User: The target is a tail fiber assembly protein from an unclassified Caudoviricetes phage, possibly just one domain of it.

Target sequence: MAITCTWSVSDMQHTDATGGVFLVYWSCVAASDGTPSYTATEGGKLRCEPDPSAPGYIAYADLTEADVLGWVYNSLIEGDETAAEAKARVEADRTAKVQGQIDRAATTASGVPWSTDPEIVGPVE

The starting design is an 83-residue minibinder: NDDDDVELSEEIRRNARRLRKFFKALGLKARTVRSILRKMRKGKSKAKIRRAVHKVFRRLGTDPDDIDNIINILFDQFFDDLQ

Here is the predicted structure of the unmutated complex.
């Protein structure tokens, strides 16, 4: 199974007068391909202090999801990581959770021996 | 708590757009998102809302540990009781 991580910004709040974003709602979902898909989710709120006078300030109308996700990755930095390393760490953590679900589905079964139900193969449901 | 019931219902209504985007980001189809939001609005307490959300994800086959994590994220993002 292939496991893909998808980052999303589901919403933001901004000051109407300035366009300054002060809250970002984000998620990262690792998911296996196939049906049903196994998933592992991370998410949070990012509080920002927008400064329109700062170098590199991006006007609200010009923001892309990639720009805002860049802020999220920076906020996740631990120790001496780069933002790219923080992003990769979160993806690895979520991917490991999905892989654990795949492994359990491949090595465990449910049921009772007095039932005549057919063997369940793959993910339950 | 009648007062808590009204406040929770209003909070869900105010945040319906954000909640829809949250659930869509998790890969839920539009029909499922409408269903889960409708069930959340009927919840009279945080515990009932938790059970309603849990039941939907369990039916979808989501791993129990991830369901708990999703619910914790949901409540942190939308039902933070900071006054």

Which site is involved?

Advisor: It consists mostly of target strands, including S10, D11, Y25 and the stretch from T39 to K45, with a few helical residues such as Q101 and R104. Every structure and effect on binding here is a computed judgment of a modelled interface, not a measurement. Each trial makes one mutation in the reference, the best binder so far.

User: What does D to Q at position 80 do?

Advisor: It comes out behind in the prediction. Neither the start nor this loop variant is placed reliably on the target, so contacts cannot explain why.

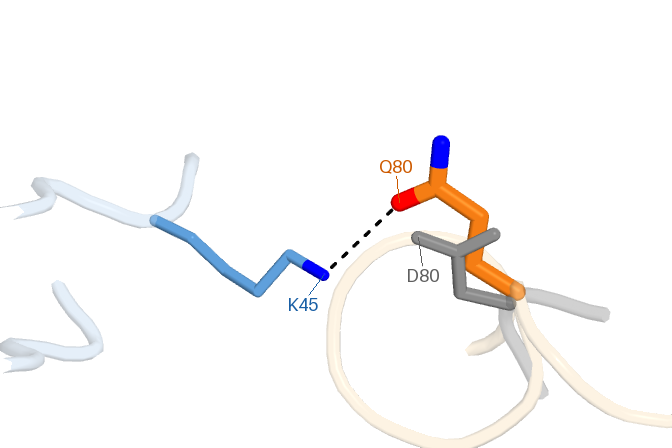
D to Q at binder position 80 near target K45, with the old side chain gray, the new one orange and the target blue. Dashes in these pictures mark polar contacts in a single prediction; the text counts only contacts that most of the models share.

User: And Q to F at position 77?

Advisor: It outperforms the start in silico and becomes the reference. The binder now has a credible placement, with this helix 4 phenylalanine against target Y25, G44 and K45. The ring probably suits the aromatic tyrosine and the backbone that glycine leaves exposed.

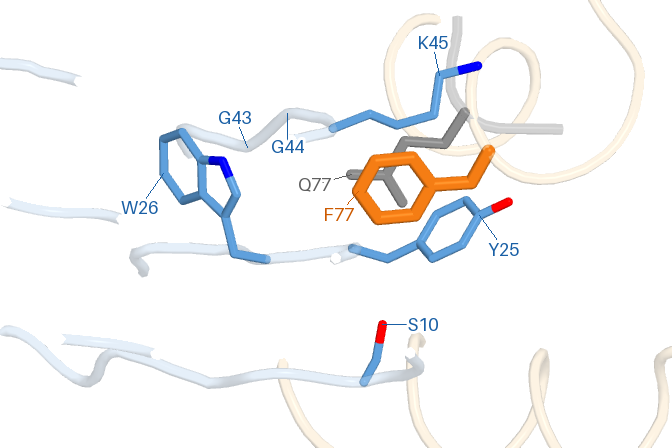
Q to F at position 77, with target Y25, G44 and K45.

User: What about L to Y at position 60?

Advisor: It falls far behind in the prediction. The helix 3 leucine has no consistent target contact, yet tyrosine leaves the binding mode uncertain. The larger ring may disturb the binder's own fold.

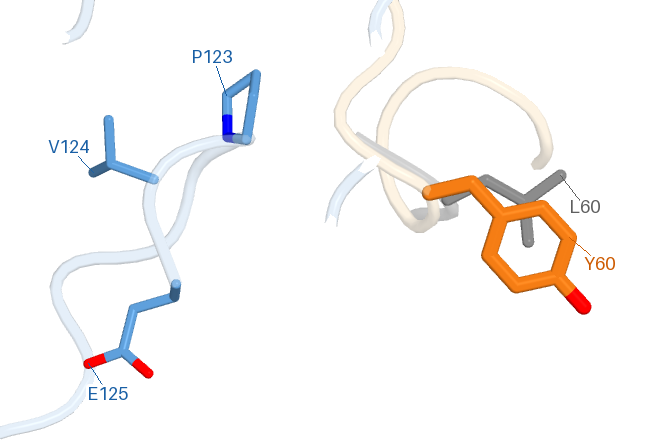
L to Y at position 60, with target P123, V124 and E125.

User: How does A to H at position 25 fare?

Advisor: It is predicted to be very harmful. Alanine in helix 1 just grazes target S8, S27 and V29, and with histidine no dependable complex emerges. There may be too little room for a ring.

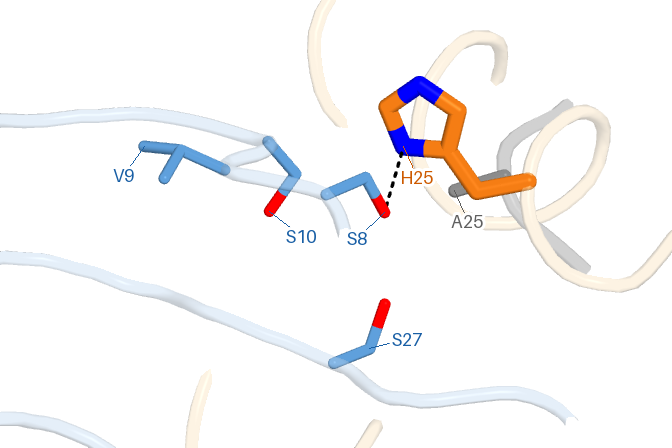
A to H at position 25, with target S8, S10 and S27.

User: And G to N at position 61?

Advisor: It underperforms badly in silico. This loop glycine makes no lasting target contact, but asparagine puts the placement in doubt. Perhaps the turn needs backbone angles that glycine adopts most easily.

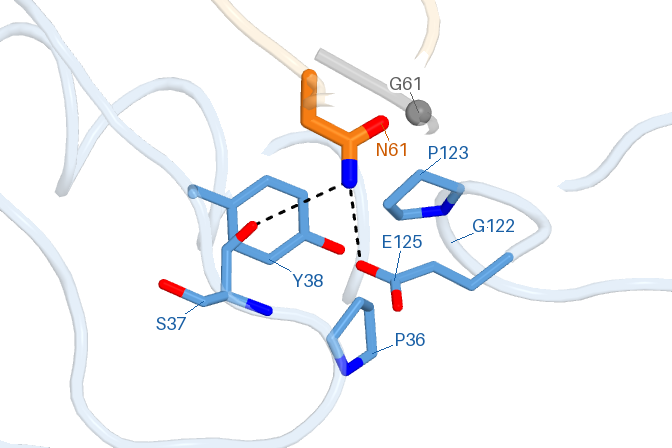
G to N at position 61, with target P36, S37 and Y38.

User: What happens with I to M at position 73?

Advisor: It is predicted to be harmless but no real gain, so isoleucine stays. Both rest against target E42 and G43 from helix 4, and methionine also reaches T41. Either hydrophobic chain seems able to cover this strand.

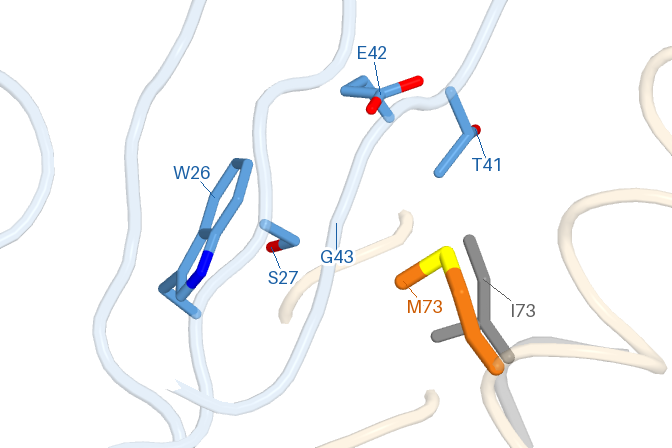
I to M at position 73, with target T41, E42 and G43.

User: And F to T at position 77?

Advisor: The prediction puts it far behind. Without the ring against target Y25, G44 and K45, the binder has no convincing placement. Threonine, like the original glutamine, presumably offers too little nonpolar surface.

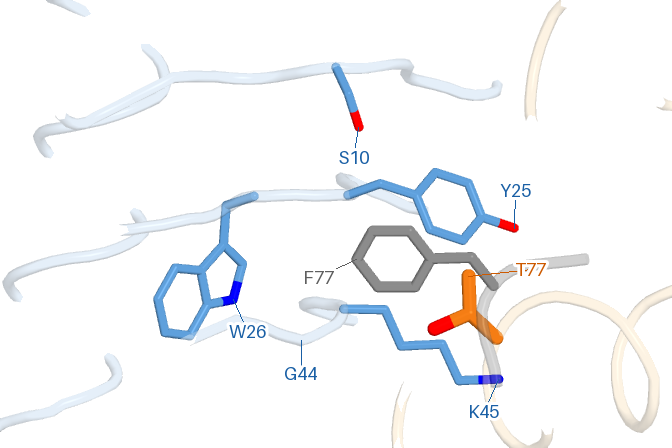
F to T at position 77, with target Y25, G44 and K45.

User: What does T to V at position 62 do?

Advisor: In silico, it underperforms by a wide margin. The loop threonine only brushes target T39, yet valine leaves the complex uncertain. Since the two are similar in size, the hydroxyl may matter, perhaps for shaping the loop.

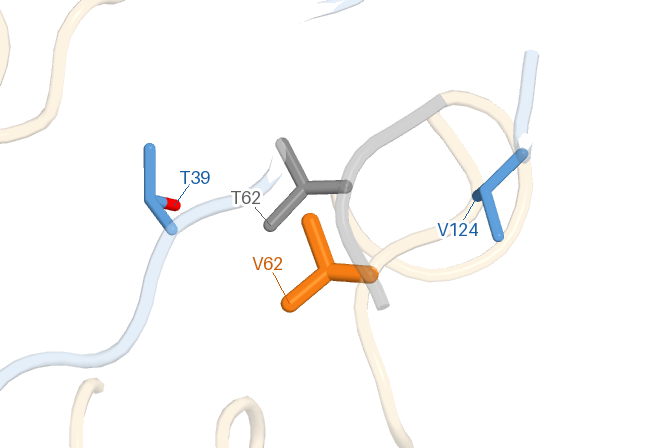
T to V at position 62, with target T39 and V124.

User: How about N to M at position 69?

Advisor: This mutation is predicted to do substantial harm. Asparagine in helix 4 hydrogen-bonds to the backbone of target T41, while the methionine variant has no trustworthy placement. Exposed strand backbone likely needs a polar partner here.

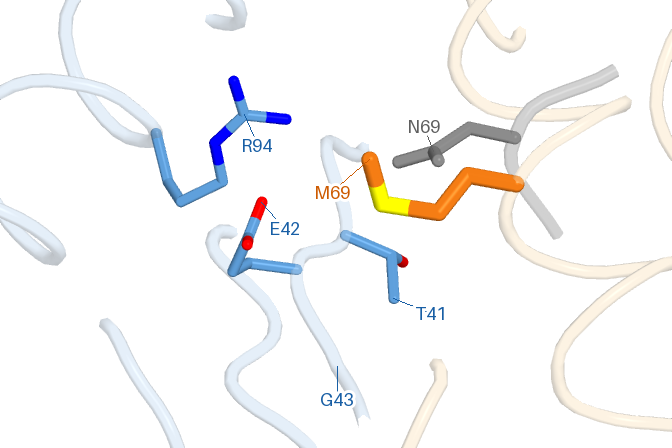
N to M at position 69, with target T41, E42 and R94.

User: And F to S at position 22?

Advisor: It comes out far behind in the prediction. The helix 1 phenylalanine only skims target S10, which hardly explains why serine makes the placement unreliable. The ring may instead support the binder's core.

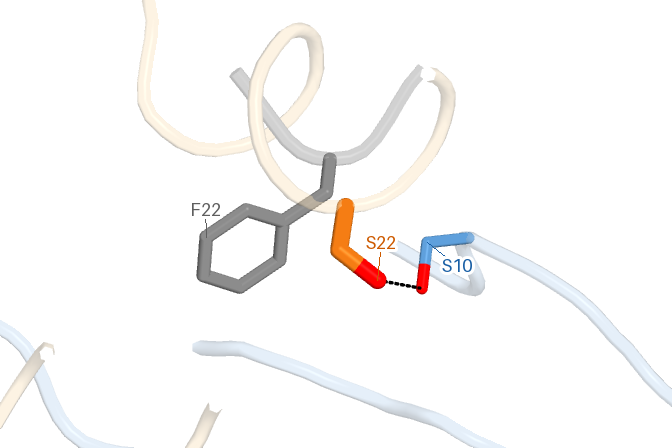
F to S at position 22, with target S10.

User: What about L to N at position 26?

Advisor: It strongly underperforms in silico. Leucine in helix 1 lightly touches target V29 and T41; with asparagine, the binding mode is unclear. A polar amide may be poorly tolerated in a partly buried spot.

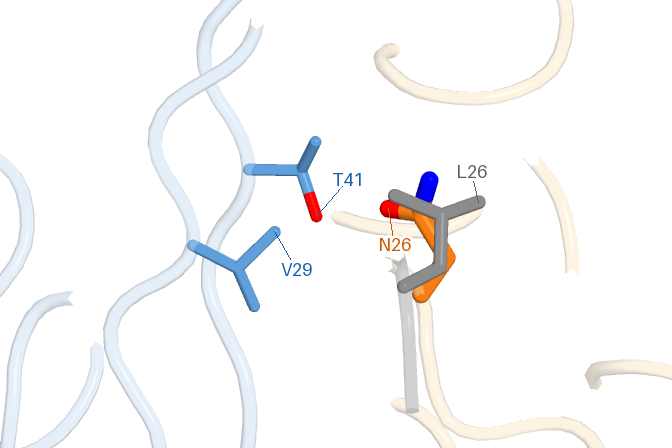
L to N at position 26, overlaid on the reference's pose, with target V29 and T41.

User: How does R to Q at position 18 fare?

Advisor: It is predicted to be harmful. Arginine in helix 1 lies against target D11 and forms a salt bridge with it. Glutamine keeps only the packing, so the likely cost is a polar interaction lost with nothing in return.

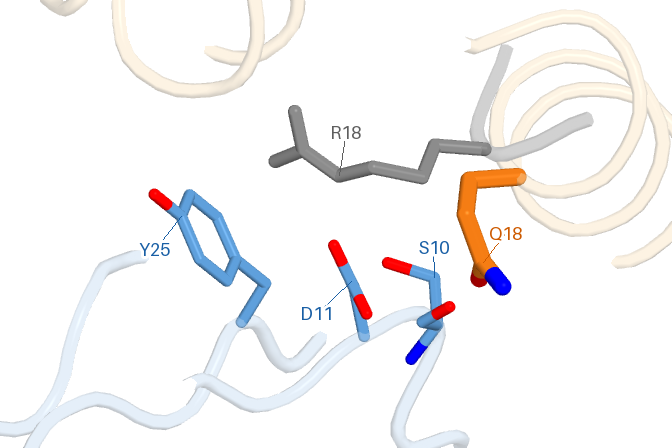
R to Q at position 18, with target S10, D11 and Y25.

User: And D to E at position 66?

Advisor: It comes out far ahead in the prediction and joins F77 in the reference. Aspartate in helix 4 sits against target A40 and T41 and hydrogen-bonds to T39 and to both the side chain and backbone of T41. Glutamate keeps these contacts, except that it trades the T39 hydrogen bond for packing. Elsewhere, binder I70 loses contact with target T41, and binder I73 with target E42. The extra methylene may let the acid meet the strand more comfortably, though the contacts alone do not explain so large a gain.

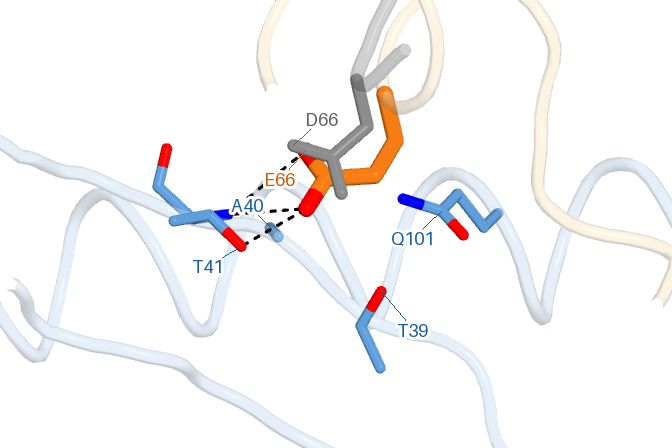
D to E at position 66, with target T39, A40 and T41.

User: What does R to D at position 18 do?

Advisor: It underperforms severely in silico. Aspartate still touches target D11, but the salt bridge gives way to two neighboring negative charges, which probably repel.

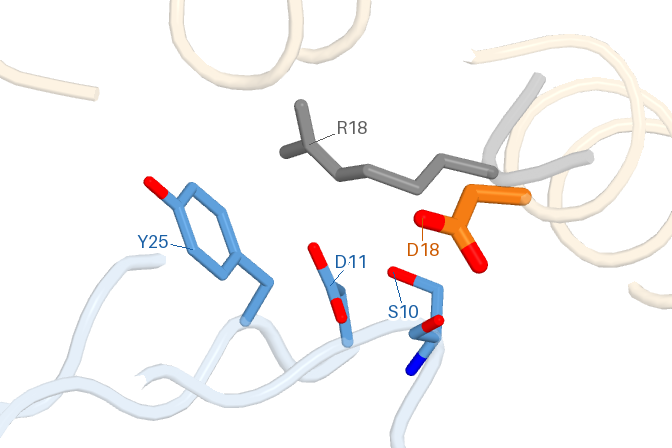
R to D at position 18, with target S10, D11 and Y25.

User: And R to K at position 18?

Advisor: The prediction puts it behind. Lysine stays against target D11 but does not reproduce arginine's salt bridge, so positive charge alone appears insufficient.

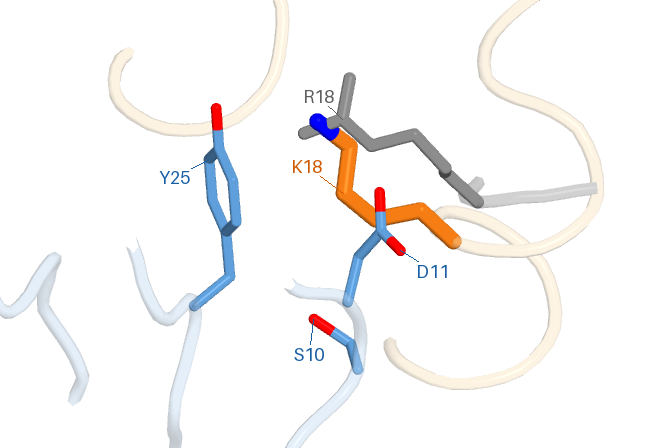
R to K at position 18, with target S10, D11 and Y25.

User: What about R to H at position 18?

Advisor: It is predicted to be helpful and is carried into the reference. Histidine gives up the salt bridge but still touches target D11, adds packing against S10 and Y25, and hydrogen-bonds to S10. Binder I73 also regains contact with target E42. The compact polar ring's new interactions seem to outweigh the lost charge pair.

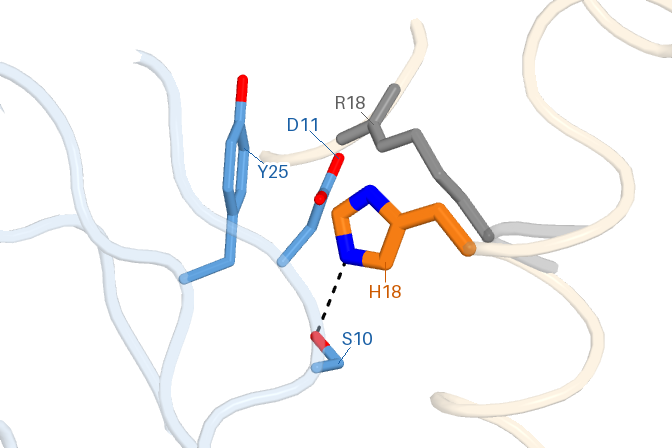
R to H at position 18, with target S10, D11 and Y25.

User: How does I to T at position 73 fare?

Advisor: It lands far behind in the prediction. Isoleucine covers target E42 and G43, threonine only G43. Binder L26 gains contact with target V29, but binder N69 loses its hydrogen bond to the target T41 backbone, and binder D76 its salt bridge with target K45. Since methionine is tolerated, a sizeable hydrophobic chain here may keep helix 4 seated.

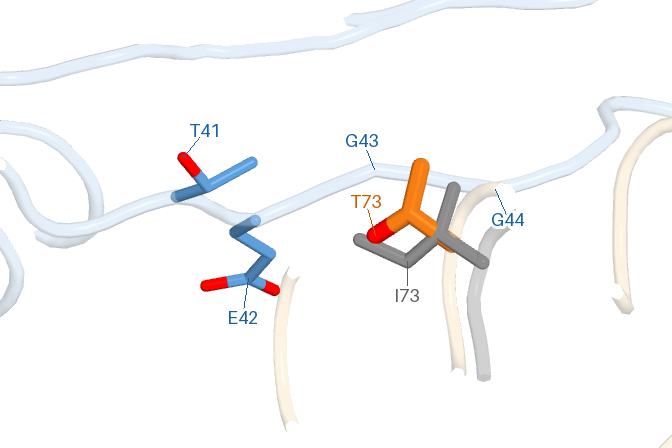
I to T at position 73, with target T41, E42 and G43.

User: Which design is best overall?

Advisor: It combines Q to F at position 77, D to E at position 66 and R to H at position 18. It far outperforms the start in silico, with a confidently predicted interface.

Its sequence: NDDDDVELSEEIRRNARHLRKFFKALGLKARTVRSILRKMRKGKSKAKIRRAVHKVFRRLGTDPDEIDNIINILFDFFFDDLQ

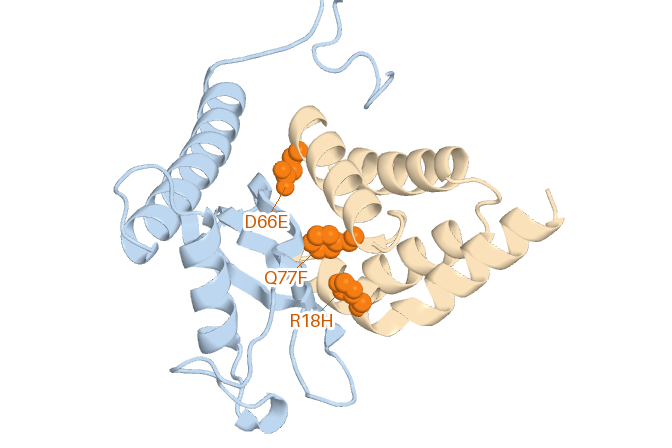
The whole final complex, with the target pale blue, the binder pale orange and the side chains that differ from the start as orange spheres.

User: What does this target want from a binder?

Advisor: The predictions favor a helix that offers both hydrogen bonds and nonpolar cover to the target strand from T39 to K45. On the binder, that means glutamate at 66 and asparagine at 69 for the target T41 backbone, isoleucine or methionine at 73 over target E42 and G43, and phenylalanine at 77 against target Y25, G44 and K45. From helix 1, histidine at 18 is the favored partner for target S10, D11 and Y25. The final model also has salt bridges from binder D63 to target R104 and from binder D76 and D80 to target K45, though no trial isolates their value in this complex.

The predictions disfavor an acid at binder position 18, small polar residues at 22, 26, 73 or 77, methionine at 69, and rings at 25 or 60. They also favor keeping the binder's G61 and T62, whose loop may support the interface despite making little contact at those two positions.